The target is nitrogen regulation protein NR(II) from Enterobacterales: MATGTQPDAGQILNSLINSILLVDDELAVHYANPAAQQLLAQSARKLFGTPLPELLSYFSLNIGLMRESLEAGQGFTDNEVTLVIDGRSHILSLTAQRLPDNFILLEMARWITSAA

The starting binder is an antibody Fv: VH: QVQLQQSGAELVRPGTSVKISCKASGYTFTEFDIGWVKQRPGHGLEWIGDIFPYDGKTNYNEKFKGKATLTADTSSSTAYMQLSSLTSEDSAVYFCATEIMRDDYWGQGTTLTVSS VL: DIQMTQSSSSFSVSLGDRTTITCKASEDIKKYLAWFQQKPGNAPRLLISGYGYLATGVPSRFSGSGSGKDYTLSITSLQTEDVATYYCQQHYSKPKTFGGGTKLEIK

Modelled complex:
Amino acid sequence: MATGTQPDAGQILNSLINSILLVDDELAVHYANPAAQQLLAQSARKLFGTPLPELLSYFSLNIGLMRESLEAGQGFTDNEVTLVIDGRSHILSLTAQRLPDNFILLEMARWITSAA
Amino acid sequence: QVQLQQSGAELVRPGTSVKISCKASGYTFTEFDIGWVKQRPGHGLEWIGDIFPYDGKTNYNEKFKGKATLTADTSSSTAYMQLSSLTSEDSAVYFCATEIMRDDYWGQGTTLTVSS
Amino acid sequence: DIQMTQSSSSFSVSLGDRTTITCKASEDIKKYLAWFQQKPGNAPRLLISGYGYLATGVPSRFSGSGSGKDYTLSITSLQTEDVATYYCQQHYSKPKTFGGGTKLEIK
Repeated sequence: MATGTQPDAGQILNSLINSILLVDDELAVHYANPAAQQLLAQSARKLFGTPLPELLSYFSLNIGLMRESLEAGQGFTDNEVTLVIDGRSHILSLTAQRLPDNFILLEMARWITSAA
Repeated sequence: QVQLQQSGAELVRPGTSVKISCKASGYTFTEFDIGWVKQRPGHGLEWIGDIFPYDGKTNYNEKFKGKATLTADTSSSTAYMQLSSLTSEDSAVYFCATEIMRDDYWGQGTTLTVSS
Repeated sequence: DIQMTQSSSSFSVSLGDRTTITCKASEDIKKYLAWFQQKPGNAPRLLISGYGYLATGVPSRFSGSGSGKDYTLSITSLQTEDVATYYCQQHYSKPKTFGGGTKLEIK
């Protein structure tokens, strides 16, 4: 007998605090979990299918370096990526992993500061 | 199958309020916005606003601020639109819709008639 | 607010022909424009999303093009089921706004 219902993949992704994006080689957004949608603050139609840099006033990600690492079969991490949306600046840790069919999984985490 | 099921037609008197429901199924309710659209004969389509059920954030067309109030109940996967201080100008068909990636899904529409 | 203008409110076309429907924005909307089809008694149906992306299940005879302020929906090999009203919508900035609609009829 099944012992109970466990969360499906969508429910797990919805519970994550970190922003999860699936992009293609042109950085067009194919998936964004709720945390990513909240961060990017865009309508779903504008967000999905749009190259990620076009949604931002500023994006410090070194795309060339990221692609070099992914092509070499490595993950990529930049612990201090700056992006600006609607005049608001965000400093994030970004990781990237290559997925099948030339997709890239992006995870972005907010900086956590110690209480003074 | 993604489905949005709206509540039935309403016949109401001027000066009252009405609450239209939009029950979602076939996807994780908190992942995507629910938008609302008004259609009157001869007036085309008007976007009223949207709500993100993940955090309850709303965006309103300025024309409908004070007229429409959007809410979402995640426990029942249902979005609501309340229309207040009804007049004959509020007589219309109202649709809810969700944008899932680069596709959309619409409710069947709710006809509101405000009779003097 | 960004105004969307569809210059033709209706026109008639022969079966099998190519036709185009135009939509003009009051300012640059950066290709954030969608096209909807609506038949009487039904909800609108998305045909084309931003950047001309064809929605799932929409026949390939539909296509969207344009940039800046000027956008076009093209229908090739017109079929009887294409009789409908067509709306453009910009989703570049809120409030999202629709064009006035273009009713397509068969001669």

The site includes target N14, a helical patch at P34, Q37 and Q38, the basic pair R45 and K46, and a loop from F48 to P51. Binder residues are marked heavy or light, and numbering is sequential along each chain. No affinity measurements underlie what follows; structures and outcomes are both predictions.

What does heavy Y54F do to the starting design? It is predicted to bind worse. The tyrosine rests against target P34 and Q38, and the phenylalanine cannot be placed reliably. Only a hydroxyl is removed, so that group seems to matter, though the starting contacts do not show why.

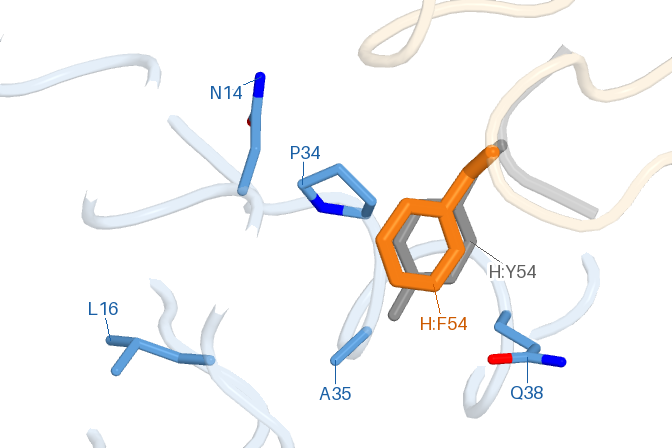
Heavy Y54F is shown near target N14, P34 and Q38, with the old side chain gray, the new one orange and target residues blue. The close-ups each come from a single predicted structure, whose polar contacts are dashed; the description keeps to bonds found in a majority of the models.

How do heavy D55G, light K94G and light K96R fare together? Predicted binding is weaker. Heavy D55 hydrogen-bonds to target Q38, while both lysines only graze the target. The new geometry is uncertain, but glycine has no side chain to keep that bond, which may contribute.

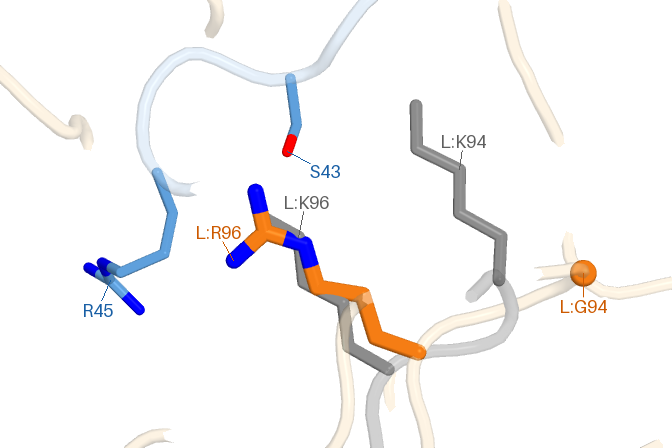
Light K96R and K94G appear beside target S43 and R45.

What about heavy Y54N, heavy R102Y and light Y51N? The calculation disfavors this candidate. It replaces the ring lying on target P34 and Q38 and the tyrosine bonded to target E54; the arginine makes little contact. Asparagine may be too short for either role, but the model is too uncertain to tell.

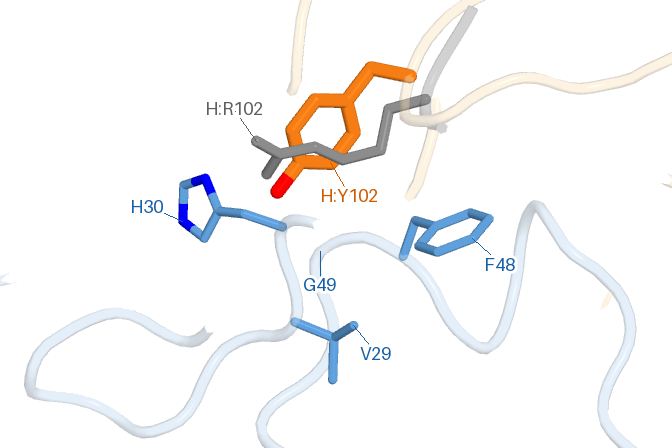
Heavy R102Y is overlaid on the earlier pose near target H30, F48 and G49.

What follows from heavy E31S with heavy E99A? Predicted binding is much stronger, and this becomes the running best. Heavy S31 keeps the backbone hydrogen bond to target Q37 and bonds to target N14, where glutamate only packed. Heavy Y54 gains a bond to the backbone of that same asparagine.

Meanwhile, heavy A99 gives up a salt bridge and a hydrogen bond with target R45, and heavy M101 leaves target F48. Burying a carboxylate means stripping away its water, so the glutamates may have cost more than they returned. Neither mutation can be credited alone.

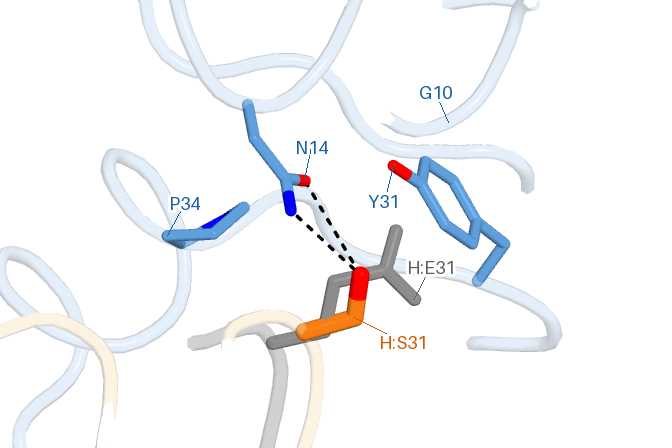
Heavy E31S is shown with target G10, N14 and P34.

With those two mutations kept, what do heavy S31M and F52W do? They are predicted to destabilize the complex greatly. Methionine cannot reproduce the serine's bond to target N14, and tryptophan may crowd target P34 and Q37, where phenylalanine fits. Both ideas are inferences, since neither new residue has a dependable position.

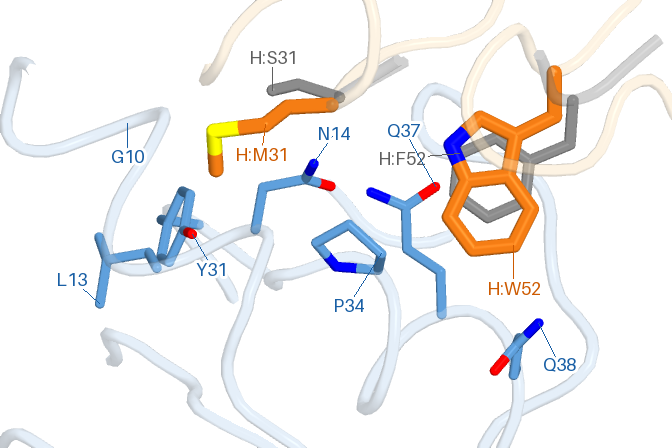
Heavy S31M and F52W appear near target N14, P34 and Q37.

How does light Y32N fare alone? It is predicted to bind much worse. The tyrosine lies against target K46 and T50. The asparagine's placement is unresolved, but it probably cannot replace the broad surface of a ring.

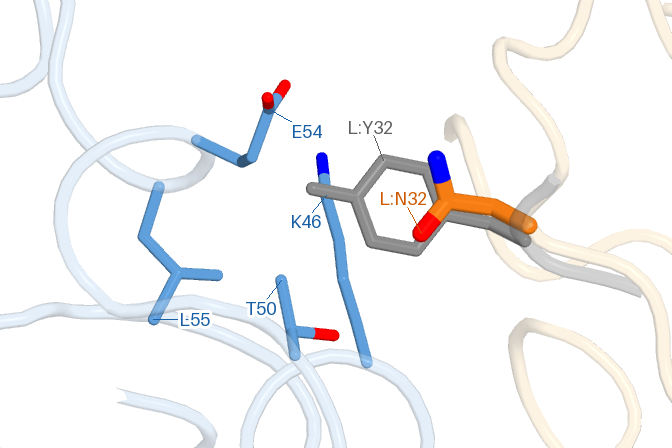
Light Y32N is overlaid on the earlier pose beside target K46 and T50.

What if heavy M101Y, light Y53R and light H91Q come together? They are expected to reduce affinity sharply. The original residues contact target Y31, G49 and the R45/K46 pair, respectively. With all these contacts disturbed and no trustworthy new arrangement, the cause cannot be narrowed down.

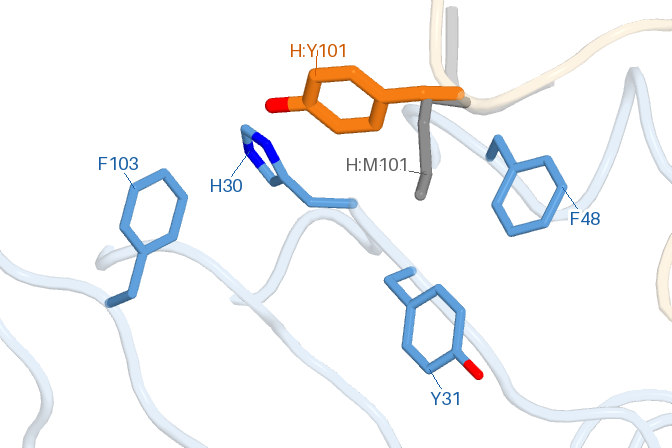
Heavy M101Y is overlaid on the earlier pose near target H30, Y31 and F48.

What does the framework mutation light S49Q do? It is predicted to bind better and joins the running best. Serine only brushes target R45, whereas the longer glutamine packs against target F48. Its neighbors adjust: heavy M101 regains target F48, heavy F32 moves from target F48 to A44, and heavy A99 meets target R45 as light L46 leaves it. The added reach seems to improve packing across this patch.

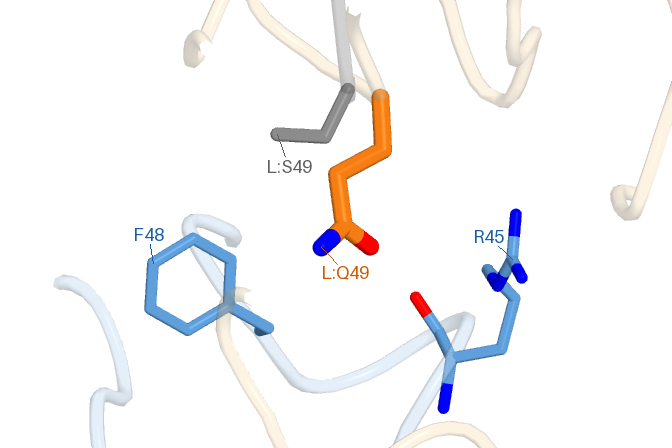
Light S49Q is shown with target R45 and F48.

How does heavy M101Y fare alongside light A34S? Predicted binding is far weaker. The methionine now nestles among target H30, Y31, A44 and F48, while the alanine scarcely reaches target R45. A rigid ring may not fit where a flexible chain does, although the structure is uncertain and the tyrosine is never tested alone.

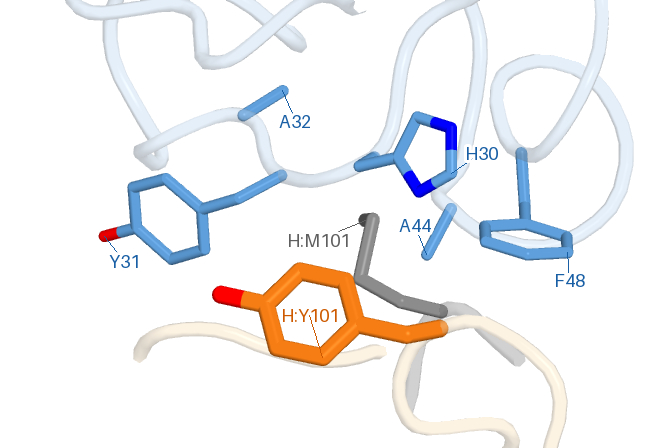
Heavy M101Y is overlaid on the earlier pose among target H30, Y31, A44 and F48.

What comes of heavy D55S, light Y32I and light Q49L? The calculation disfavors them. Heavy S55 loses the hydrogen bond to target Q38, and light I32 keeps target K46 but loses T50. Light L49 contacts both target R45 and F48, apparently without making up the difference.

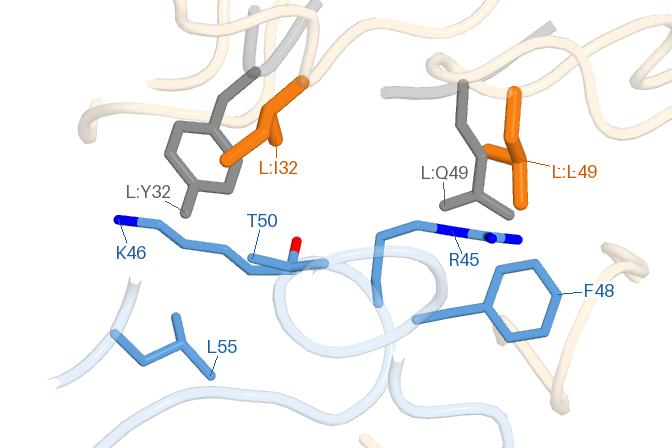
Light Y32I and Q49L appear with target R45, K46, F48 and T50.

What is the effect of heavy T28S and F52T? They are expected to reduce affinity. Heavy 28 loses its packing against target G10 and Q11, and heavy 52 loses target P34 and Q37. Nearby, heavy Y54 leaves target P34 and heavy D55 releases target Q38. New hydrogen bonds from light Q49 to target R45 and light Y53 to target D24 seem insufficient compensation.

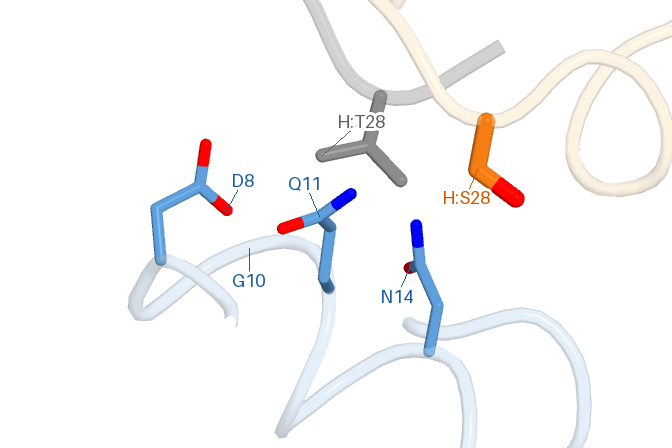
Heavy T28S is shown near target G10, Q11 and N14.

How about heavy S31G with light Y53F? Predicted binding is about the same, so the running best stands. Glycine loses the bond to target N14 but keeps the backbone bond to target Q37, and phenylalanine still covers target F48 and G49. Neither hydroxyl looks essential, unless opposing effects cancel.

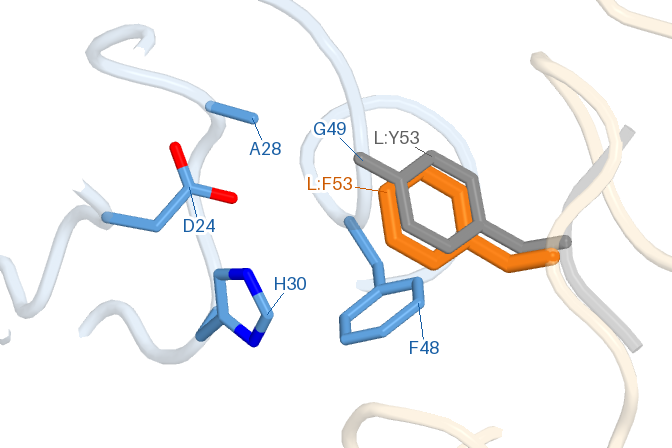
Light Y53F appears beside target D24, F48 and G49.

And if heavy S31G comes with light Y32H and Y92D? This candidate is predicted to stabilize the complex, and all three mutations are carried forward. Light D92 keeps its backbone bond to target K46 and adds a salt bridge to it. Light H32 still lies against that lysine and now hydrogen-bonds to target T50, while heavy G31 retains the bond to target Q37.

Light Y51 also gains target G49, and light H91 loses target K46. The new polar pairings plausibly explain the gain, though no mutation is isolated.

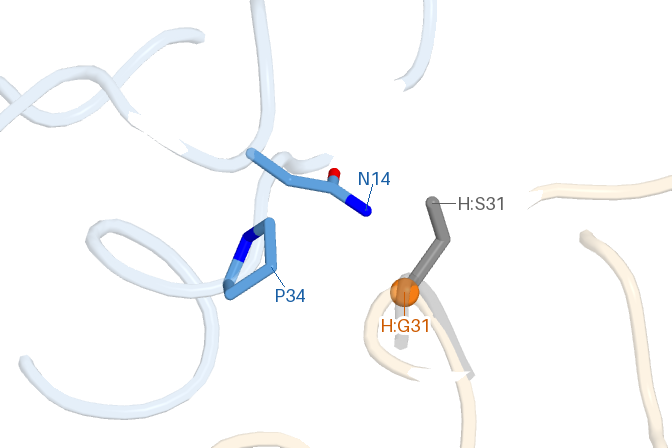
Heavy S31G is shown with target N14 and P34.

What does heavy F52S do by itself? It is predicted to bind worse. Serine makes no lasting contact where phenylalanine covered target P34 and Q37. Aromatic rings often pack well against proline, and this single mutation suggests that the packing matters here.

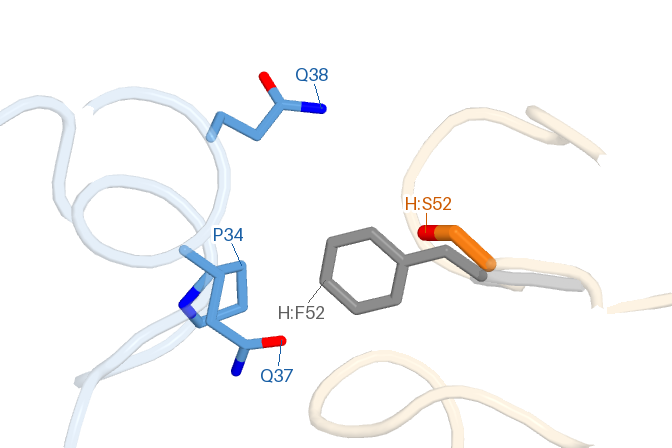
Heavy F52S appears near target P34, Q37 and Q38.

How do heavy F52Y, heavy Y54S and light Y51L fare? The calculation strongly disfavors them. Both heavy positions now merely skim the helical patch, and light L51 loses the tyrosine's packing along target G49 to P51 and its bond to target E54. Bonds from heavy T30 to target N14 and heavy D55 to target Q38 also disappear. Loosening two separate regions may explain the size of the drop.

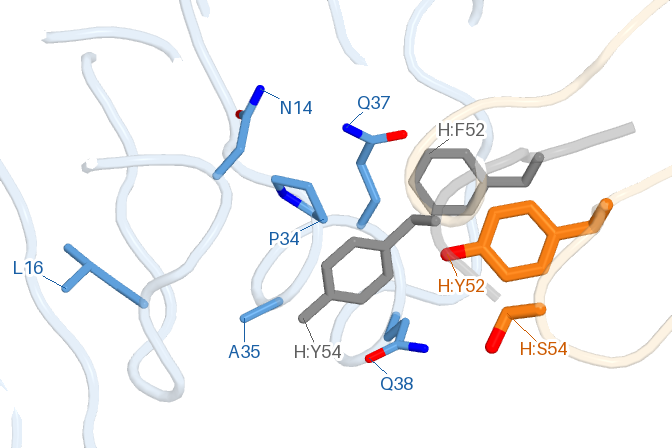
Heavy F52Y and Y54S are shown with target P34, Q37 and Q38.

What if heavy F52Y instead accompanies heavy R102L and light Q49I? Predicted binding is much weaker. Heavy R102 and light Q49 both lean on target F48, so this candidate alters that patch along with the ring on target P34. No reliable pose emerges to show which change matters most.

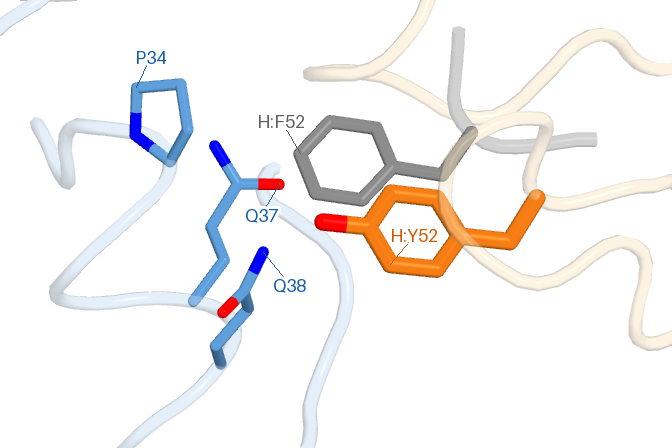
Heavy F52Y appears beside target P34, Q37 and Q38.

What does light K96L change? Predicted binding is essentially unchanged, and the mutation is not kept. Lysine hardly reaches target R45 and leucine makes no consistent contact, so this side chain seems to contribute little.

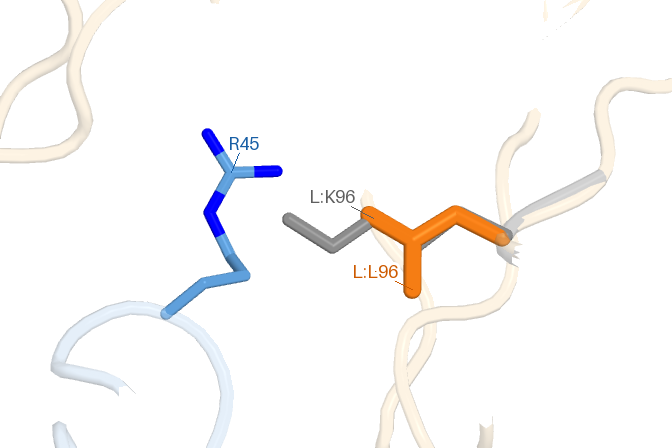
Light K96L is shown near target R45.

The best design overall carries heavy E31G and E99A with light Y32H, S49Q and Y92D. It is predicted to bind far better than the start, with a confidently modelled interface: VH: QVQLQQSGAELVRPGTSVKISCKASGYTFTGFDIGWVKQRPGHGLEWIGDIFPYDGKTNYNEKFKGKATLTADTSSSTAYMQLSSLTSEDSAVYFCATAIMRDDYWGQGTTLTVSS VL: DIQMTQSSSSFSVSLGDRTTITCKASEDIKKHLAWFQQKPGNAPRLLIQGYGYLATGVPSRFSGSGSGKDYTLSITSLQTEDVATYYCQQHDSKPKTFGGGTKLEIK

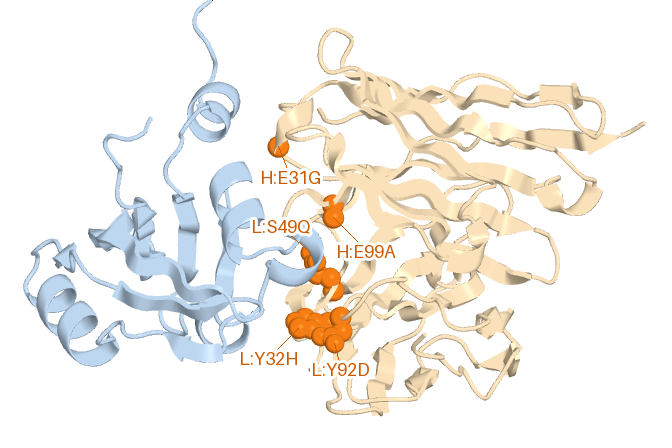
The final complex shows the target in pale blue and the binder in pale orange, with side chains that differ from the start as orange spheres.

Against target P34, Q37 and Q38, the predictions favor phenylalanine at heavy 52, tyrosine at heavy 54 and a hydrogen-bonding aspartate at heavy 55. They prefer small residues at heavy 31 and 99 to the original pair of glutamates; target R45 still finds polar partners in heavy D104 and light Q89.

Around target F48, they favor long, flexible side chains: heavy M101, heavy R102 and light Q49. Target K46 and T50 are best served by a ring at light 32 together with an acid at light 92, and target E54 by tyrosine at light 51. The calculations generally disfavor trading the contacting rings for small or aliphatic residues and, on evidence from combined mutations only, adding bulk at heavy 31, 52 or 101.